# Side-chain replacements in a nanobody against ribosomal protein L9

The target was 50S ribosomal protein L9 from Lactococcus, possibly a single domain of it: MAKVATAAALSEVKGQAKAKEKEEAELLAEAKALKEVLEKEDTVVEIKMKVGQTGHTFGAVDKADIAKALKSKFNLKLDKRKIQLINKIQALGTKDVPVKLHRDVTAVVKVKISEA

The starting binder was a nanobody (VHH) of 125 residues: QVQLQESGGGLVQAGGSLRLSCAASGRTSDIALYGWFRKAPGKEREFVAAILRTDSNTYYADSVKGRFAFSRDNAKNTVYLQMNSLKPEDTAVYYCVAISVDADPNSDNTVKSYWGQGTQVTVSS

Predicted complex (target, then binder):
């Protein structure tokens, strides 16, 4: 009885380990594919800002704004902590924003800030 | 809960064409990206092409660029891979994949994927 239970348990553990390794490899490859599409030159996410008559922006773009734009544009439902933005964006133009998709995969997304 | 069903594989002579289809069902509104991967005997699974669900941008592996065209019909929840100028080295099982991205504060991995069962493409010389 102990021998049979031990053999079945060992076989089950080996099966689970192999399935996990396959799942992890697939997740990595899929995250890399998403990175490649997001990093295409013509792939941008646009955020509009209100600009005053003196040319100064009203407000700033932060991680939460970028997460919302990524969800709206690309259906990427990311926690804002995956968006590696050091300082809020307070100017018009295009900024490269790193976005963590996987432990080993970070996609650099072009965020274009334009006048509303 | 996304299910994918590939079709359109078969045997074709070098220089020929095939069109693969992948019909998606279930919670397809959560999909961010569709892709094709392929697995040839003795080789690792390799990326072929991807298309964003909400943006018509596509990306191709260098080995198929210019020969393969990926397209999408959102009304039918179906994606297509048009494969032209096929070569014997394109012989593989082709897998459709759908990728969703959902926040998971407890994981470094935000990507979820759904795979079809694959369709065989054989290109004879």
């Amino acid at each position: 009885m102990a021998k049979v239970a031990t053999a079945a348990a060992l076989s089950e553990v080996k099966g689970q380990a192999k399935a996990k390794e396959k799942e992890e490899a697939e997740l990595l490859a899929e995250a890399k594919a998403l990175k490649e599409v997001l990093e295409k030159e013509d792939t941008v996410v646009e955020i509009k800002m209100k600009v005053g008559q003196t040319g100064h922006t009203f407000g700033a773009v932060d991680k939460a704004d970028i997460a919302k734009a990524l969800k709206s544009k690309f259906n990427l439902k990311l926690d804002k902590r995956k968006i590696q933005l050091i300082n809020k964006i307070q100017a018009l133009g295009t900024k490269d924003v790193p976005v963590k998709l996987h432990r080993d995969v970070t996609a650099v997304v072009k965020v274009k800030i334009s006048e509303a | 809960q996304v299910q994918l069903q590939e079709s359109g594989g078969g045997l074709v002579q070098a220089g020929g064409s095939l069109r693969l289809s992948c019909a998606a069902s279930g919670r397809t509104s959560d999909i961010a990206l569709y892709g094709w991967f392929r697995k040839a005997p003795g080789k690792e699974r390799e990326f072929v092409a991807a298309i964003l669900r909400t943006d018509s941008n596509t990306y191709y592996a260098d080995s198929v660029k210019g020969r393969f065209a990926f397209s999408r019909d959102n009304a039918k929840n179906t994606v297509y891979l048009q494969m032209n100028s096929l070569k014997p080295e394109d012989t593989a099982v082709y897998y459709c994949v759908a990728i969703s991205v959902d926040a998971d504060p407890n994981s470094d991995n935000t990507v979820k994927s759904y795979w079809g069962q694959g369709t065989q493409v054989t290109v004879s010389s």

The site was largely helical. One target helix offered the acidic E26 and E30 alongside the nonpolar L27, A31, A33, L34 and V37. A second stretch, K73 to K82, mixed basic and hydrophobic side chains, and K100 to R103 completed the surface. The nanobody met the site with all three of its binding loops (CDR1, CDR2 and CDR3) and several framework residues. Numbering runs sequentially along each chain and follows no antibody scheme.

All structures and effects on binding described here were computed, and none was tested by experiment. Each variant was made from, and compared with, the best design so far, called the template.

## 1. A32->V

The CDR1 replacement A32->V was predicted to weaken binding. The alanine had only grazed target F74, N75 and L76, and with valine the nanobody could not be placed reliably. Valine adds bulk close to the backbone, but without a dependable structure the cause remained unknown.

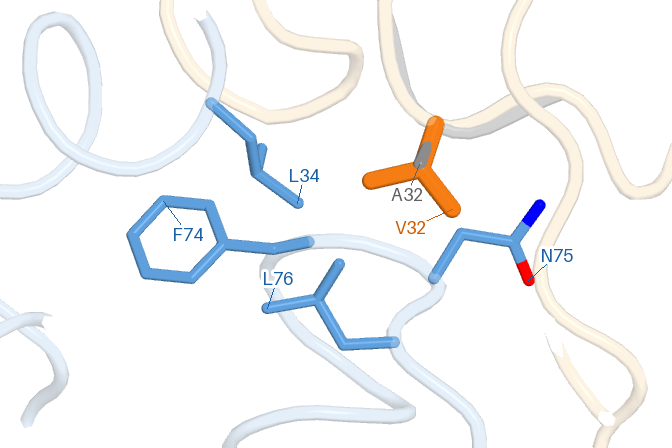
Binder A32->V laid onto the template's pose, with the old side chain gray, the new one orange, and target L34, F74, N75 and L76 blue. Each close-up shows one of several predicted models, with close polar atoms joined by dashes; a bond that most other predictions lack is treated as absent in the text.

## 2. S113->G

Predicted affinity rose with S113->G in CDR3, and this variant became the template. The serine had hydrogen-bonded to target E30, and glycine did so through its backbone. Removing the side chain may have let the main chain sit more comfortably against the glutamate.

Elsewhere, binder A32, F37 and V101 gained packing against target L76, A33 and K77, respectively. Binder D55 lost its salt bridge to target K73, and binder N57 its hydrogen bonds to target D42 and T43.

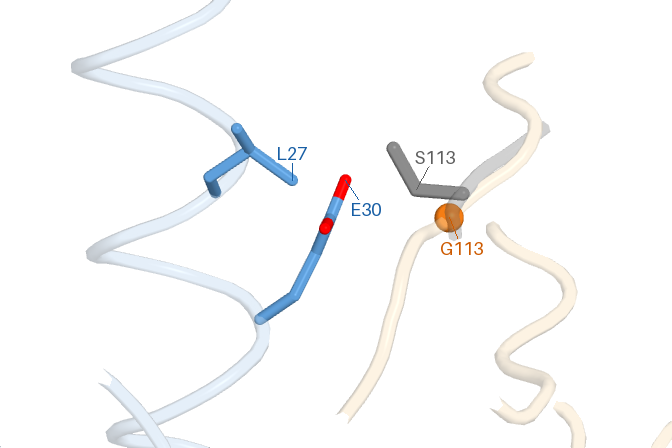
Binder S113->G beside target L27 and E30.

## 3. V111->D

V111->D, in CDR3, was computed to be strongly unfavorable. The valine had rested against target E30, whereas the aspartate variant gave no trustworthy complex. A carboxylate here would probably repel that glutamate, and would be costly to strip of water in a place previously filled by hydrocarbon.

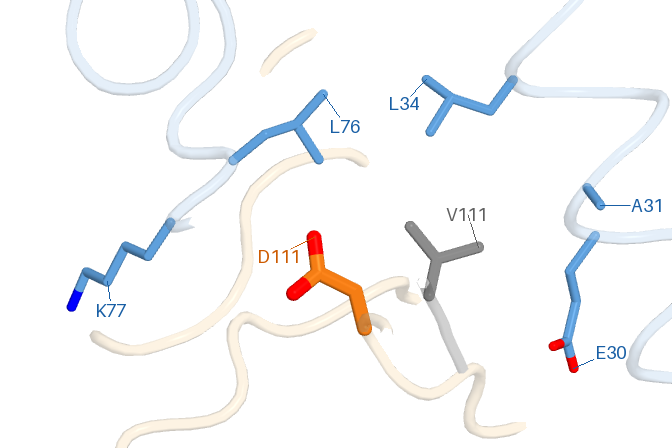
Binder V111->D laid onto the template's pose, among target E30, A31, L34, L76 and K77.

## 4. S107->R

With S107->R in CDR3, predicted affinity fell. The serine's backbone had hydrogen-bonded to target K82, which the arginine merely brushed. Binder V111 gained packing on target L101, but binder T110 lost a hydrogen bond to the backbone of target K100, and binder A32 lost its packing on target L76. A long, positive side chain may have been poorly suited to this basic stretch.

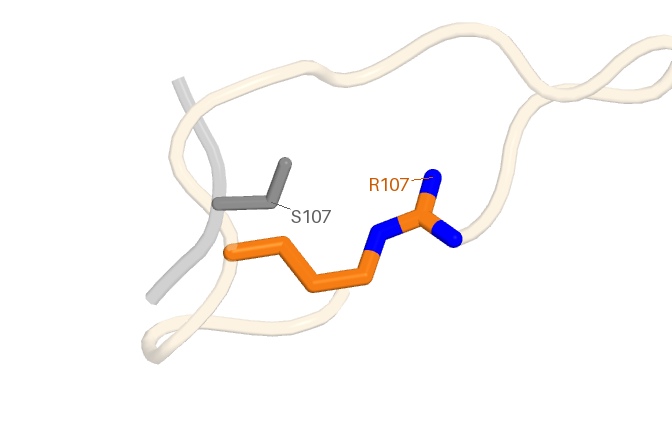
Binder S107->R, with no target residue near enough to be drawn.

## 5. V111->M

V111->M left predicted affinity essentially unchanged, so the template kept its valine. Methionine extended the packing from target E30 to A31 and L34, and binder V101 and A103 gained backbone hydrogen bonds with target K77. Losses may have offset this, including the bond from binder S107 to target K82. The position appeared to accept extra nonpolar bulk far more readily than negative charge.

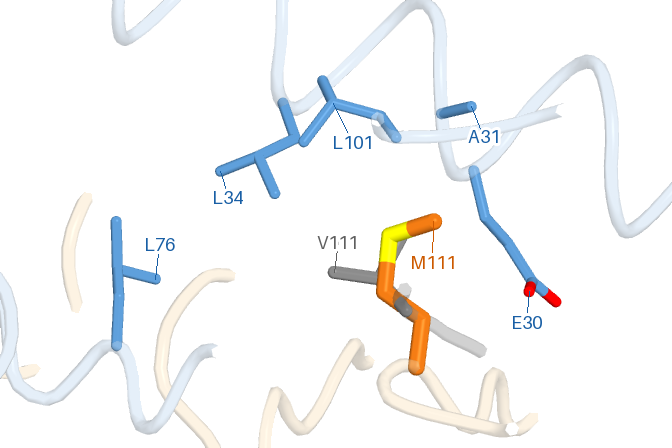
Binder V111->M among target E30, A31, L34, L76 and L101.

## 6. R53->A

The CDR2 replacement R53->A was computed to be roughly neutral and was not kept. The arginine had only skimmed target N75, and alanine made no consistent contact. Binder T54 gained packing on target F74, while binder T110 lost hydrogen bonds to the target backbone at K100 and L101. The arginine itself seemed to contribute little.

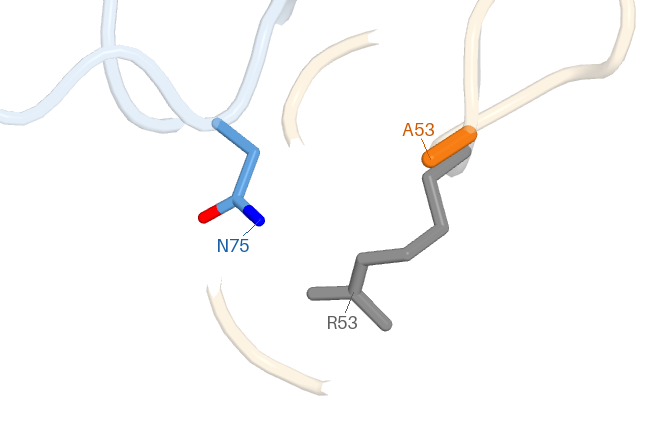
Binder R53->A near target N75.

## 7. I31->V, A32->V and N109->D

Together, I31->V, A32->V and N109->D were predicted to weaken binding. Binder V32 packed against target F74 as well as L76, but binder position 31 lost its backbone hydrogen bond to target N75. In CDR3, the asparagine had leaned on target L27, whereas aspartate made only glancing contact with target L27, L101 and H102. The decline could not be assigned to any one replacement.

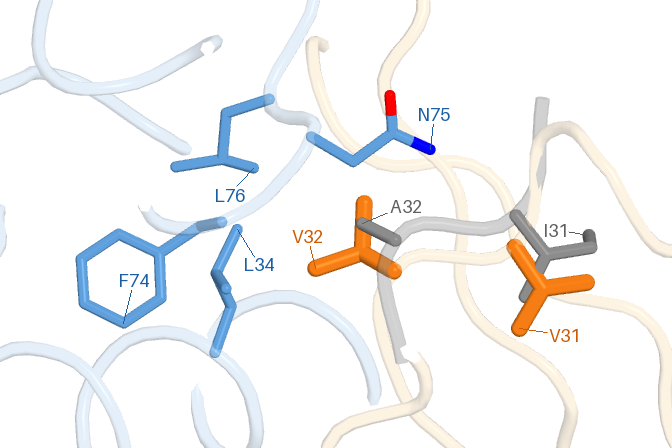
Binder A32->V and I31->V with target L34, F74, N75 and L76.

## 8. G113->Y

Predicted affinity fell sharply with G113->Y. Glycine had offered a backbone hydrogen bond to target E30, but no reliable arrangement of the complex emerged with tyrosine. Given that glycine had also outperformed serine, a likely explanation was too little room for an aromatic ring beside the helix.

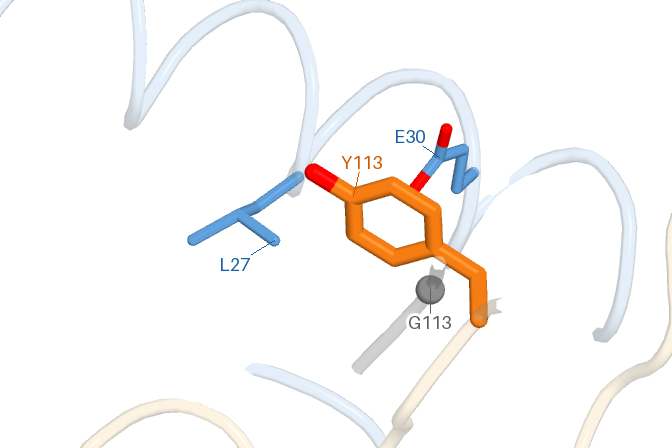
Binder G113->Y beside target L27 and E30.

## 9. N109->R

N109->R was computed to be unfavorable. Arginine preserved the packing on target L27 and added a salt bridge to target E30, but the neighboring binder residue T110 lost its main-chain hydrogen bond with target L101. That backbone pairing may have been worth more than the new ion pair, since salt bridges often repay little beyond the cost of removing water from their charges.

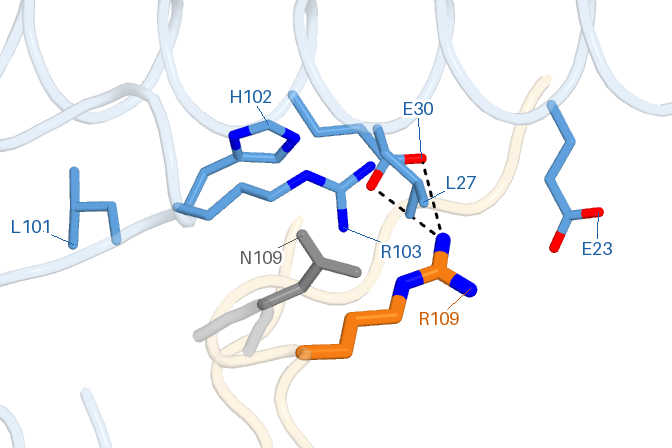
Binder N109->R among target E23, L27, E30, L101, H102 and R103.

## 10. K112->Y

Little changed in predicted affinity with K112->Y in CDR3, and the template stood. The lysine had hardly reached target E30, and tyrosine only grazed target L27 and E30. Binder V111 gained packing on target A31 and L101, while binder A32 and T110 lost contacts. Neither side chain at this position seemed to engage the target enough to matter.

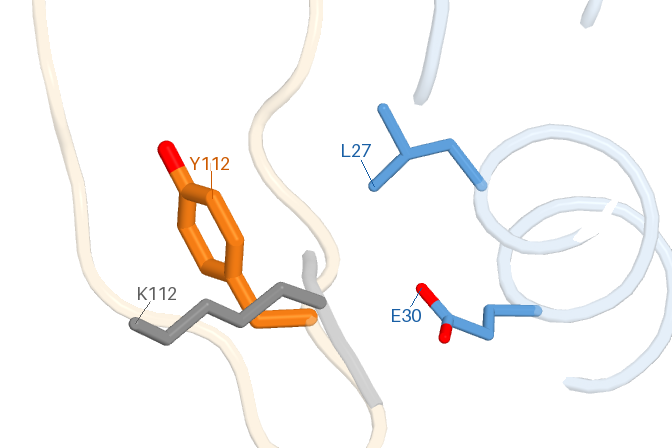
Binder K112->Y near target L27 and E30.

## 11. G113->R

G113->R was predicted to weaken binding severely. Where glycine had bonded through its backbone to target E30, the arginine variant could not be positioned with confidence. A positive charge might seem a natural partner for this acidic patch, but arginine fared like tyrosine, suggesting that small size or backbone flexibility mattered more here.

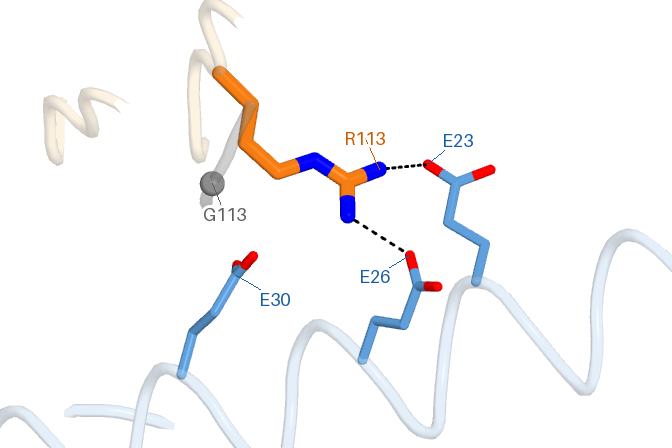
Binder G113->R with target E23, E26 and E30.

## 12. D30->T

The CDR1 replacement D30->T lowered predicted affinity. The aspartate had formed a salt bridge with target K77, whereas threonine only brushed target N75. No other contacts changed, so the simplest reading was that a neutral hydroxyl could not substitute for a negative charge near this lysine.

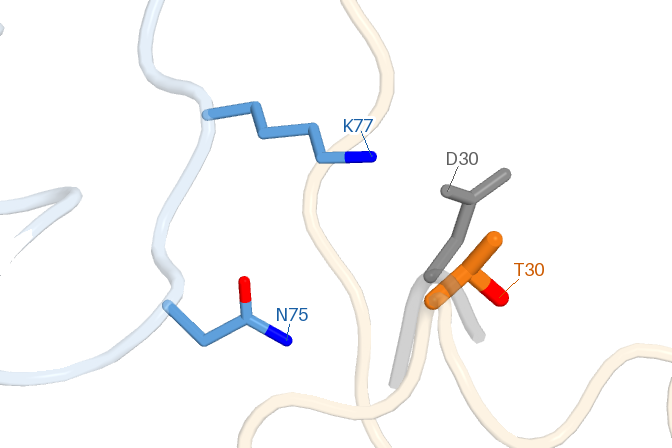
Binder D30->T beside target N75 and K77.

## 13. I31->V, A32->V and I99->L

Together, I31->V, A32->V and I99->L were predicted to strengthen binding, and all three entered the template. Each position kept its partner: binder V31 bonded through its backbone to target N75, binder V32 packed on target L76, and binder L99 in CDR3 lay against target E30. Binder T54 gained packing on target F74.

Reshaping these nonpolar side chains may have improved the fit. A32->V had fared poorly alone and in variant 7, so its effect seemed to depend on its companions. I99->L was never tried alone and could not be given sole credit.

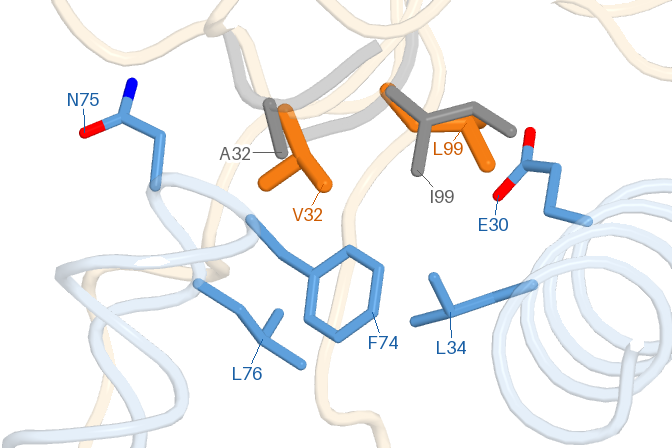
Binder A32->V and I99->L with target E30, L34, F74, N75 and L76.

## 14. D30->S

D30->S was computed to be unfavorable. In this template the aspartate only lightly touched target N75, as did the serine, and binder T54 lost its packing on target F74. A broken salt bridge therefore could not explain the result. Still, both neutral replacements at this position had done worse, consistent with a longer-range attraction between aspartate and the target's basic stretch.

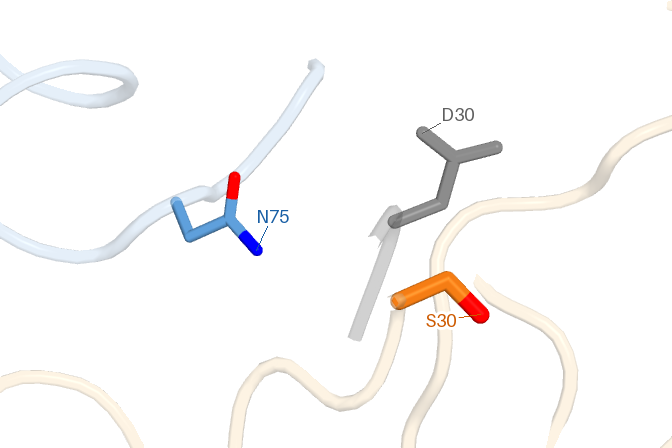
Binder D30->S near target N75.

## 15. K112->P

A large fall in predicted affinity followed K112->P. Both residues scarcely met target E30. Binder T54 lost its packing on target F74, yet binder D108 gained a salt bridge to target R103, and binder N109 a hydrogen bond to target H102. These contacts did not explain so large a loss. Since tyrosine had been tolerated, proline's constrained backbone and missing amide hydrogen may have strained CDR3.

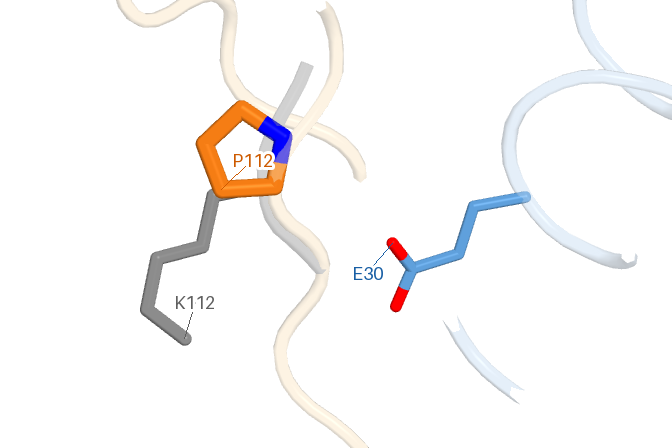
Binder K112->P beside target E30.

## 16. Y59->T

Y59->T in CDR2 was predicted to leave binding about the same and was not adopted. Tyrosine had covered target V37 and K40, while threonine packed on target E36 and V37. Among other shifts, binder T58 gained a backbone hydrogen bond to target K40, and binder T54 lost its packing on target F74 and N75. The aromatic ring appeared dispensable.

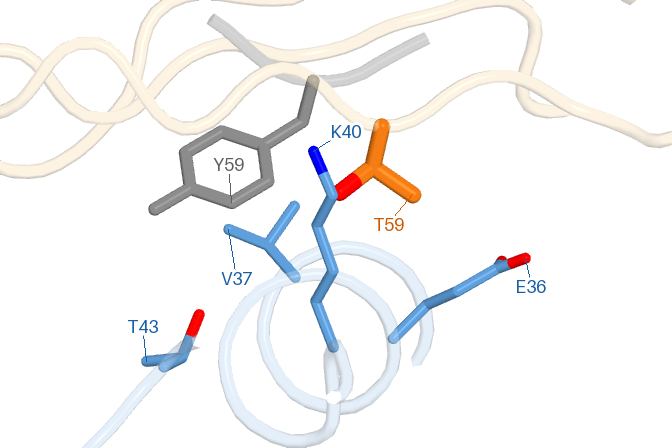
Binder Y59->T among target E36, V37, K40 and T43.

## 17. L33->A

The CDR1 replacement L33->A was computed to be favorable and was carried forward. Leucine had packed against target V37, whereas alanine only skimmed target L34 and V37. Meanwhile, binder L99 gained packing on target L34, binder Y59 reached target E36, and binder N57 hydrogen-bonded to target T43.

Binder V31 lost its bond to target N75, and binder T54 its packing on target F74 and N75. Trimming the leucine may have let the surrounding residues settle against the helix, outweighing those losses.

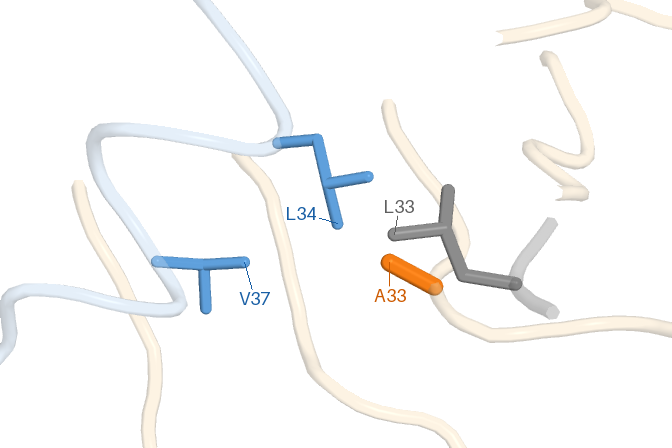
Binder L33->A beside target L34 and V37.

## The final design

The best design overall was variant 17: QVQLQESGGGLVQAGGSLRLSCAASGRTSDVVAYGWFRKAPGKEREFVAAILRTDSNTYYADSVKGRFAFSRDNAKNTVYLQMNSLKPEDTAVYYCVALSVDADPNSDNTVKGYWGQGTQVTVSS

It carried I31->V, A32->V, L33->A, I99->L and S113->G. Its predicted binding was far stronger than that of the starting nanobody, and its interface was modeled with confidence.

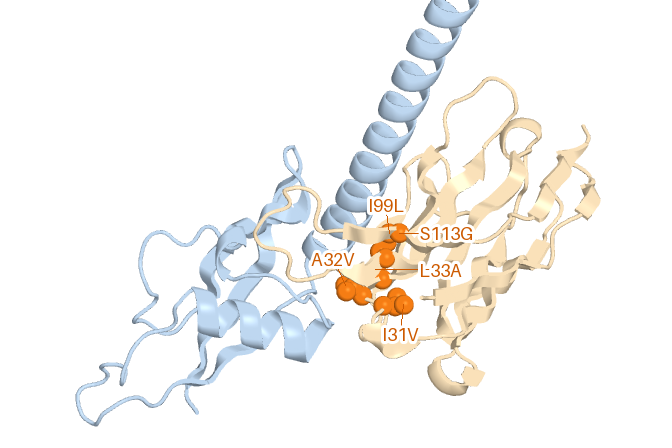
The whole final complex, with the target pale blue, the binder pale orange, and side chains that differ from the start as orange spheres.

## What this target wants from a binder

Along the target helix, the predictions favored nonpolar packing interspersed with small residues. Binder L99 and V111 covered target E30 and L34, while alanine at binder position 33 and glycine at 113 did better than the larger residues tried. Framework F37, F47 and W115 supplied aromatic packing, and binder R45 paired with target E26, although these four were never varied.

Along target K73 to K82, the favored design placed negative charges near lysines, with binder D30 paired to target K77 and binder D55 to target K73. Aliphatic binder residues V32, L52 and V101 covered target F74, L76 and L78, with V32 favored only in the company of V31 and L99. Binder A103, S107, D108 and T110 anchored CDR3 through backbone hydrogen bonds to target K77, K82 and L101 to R103.

On the binder, the predictions argued most strongly against bulk at 113, aspartate at 111 and proline at 112. They also disfavored arginine at 107 or 109 and removal of the charge at 30. Positions 53 and 59 tolerated smaller residues. Overall, the models appeared to favor a comfortable fit and intact CDR3 backbone pairing over simply adding charges or larger side chains.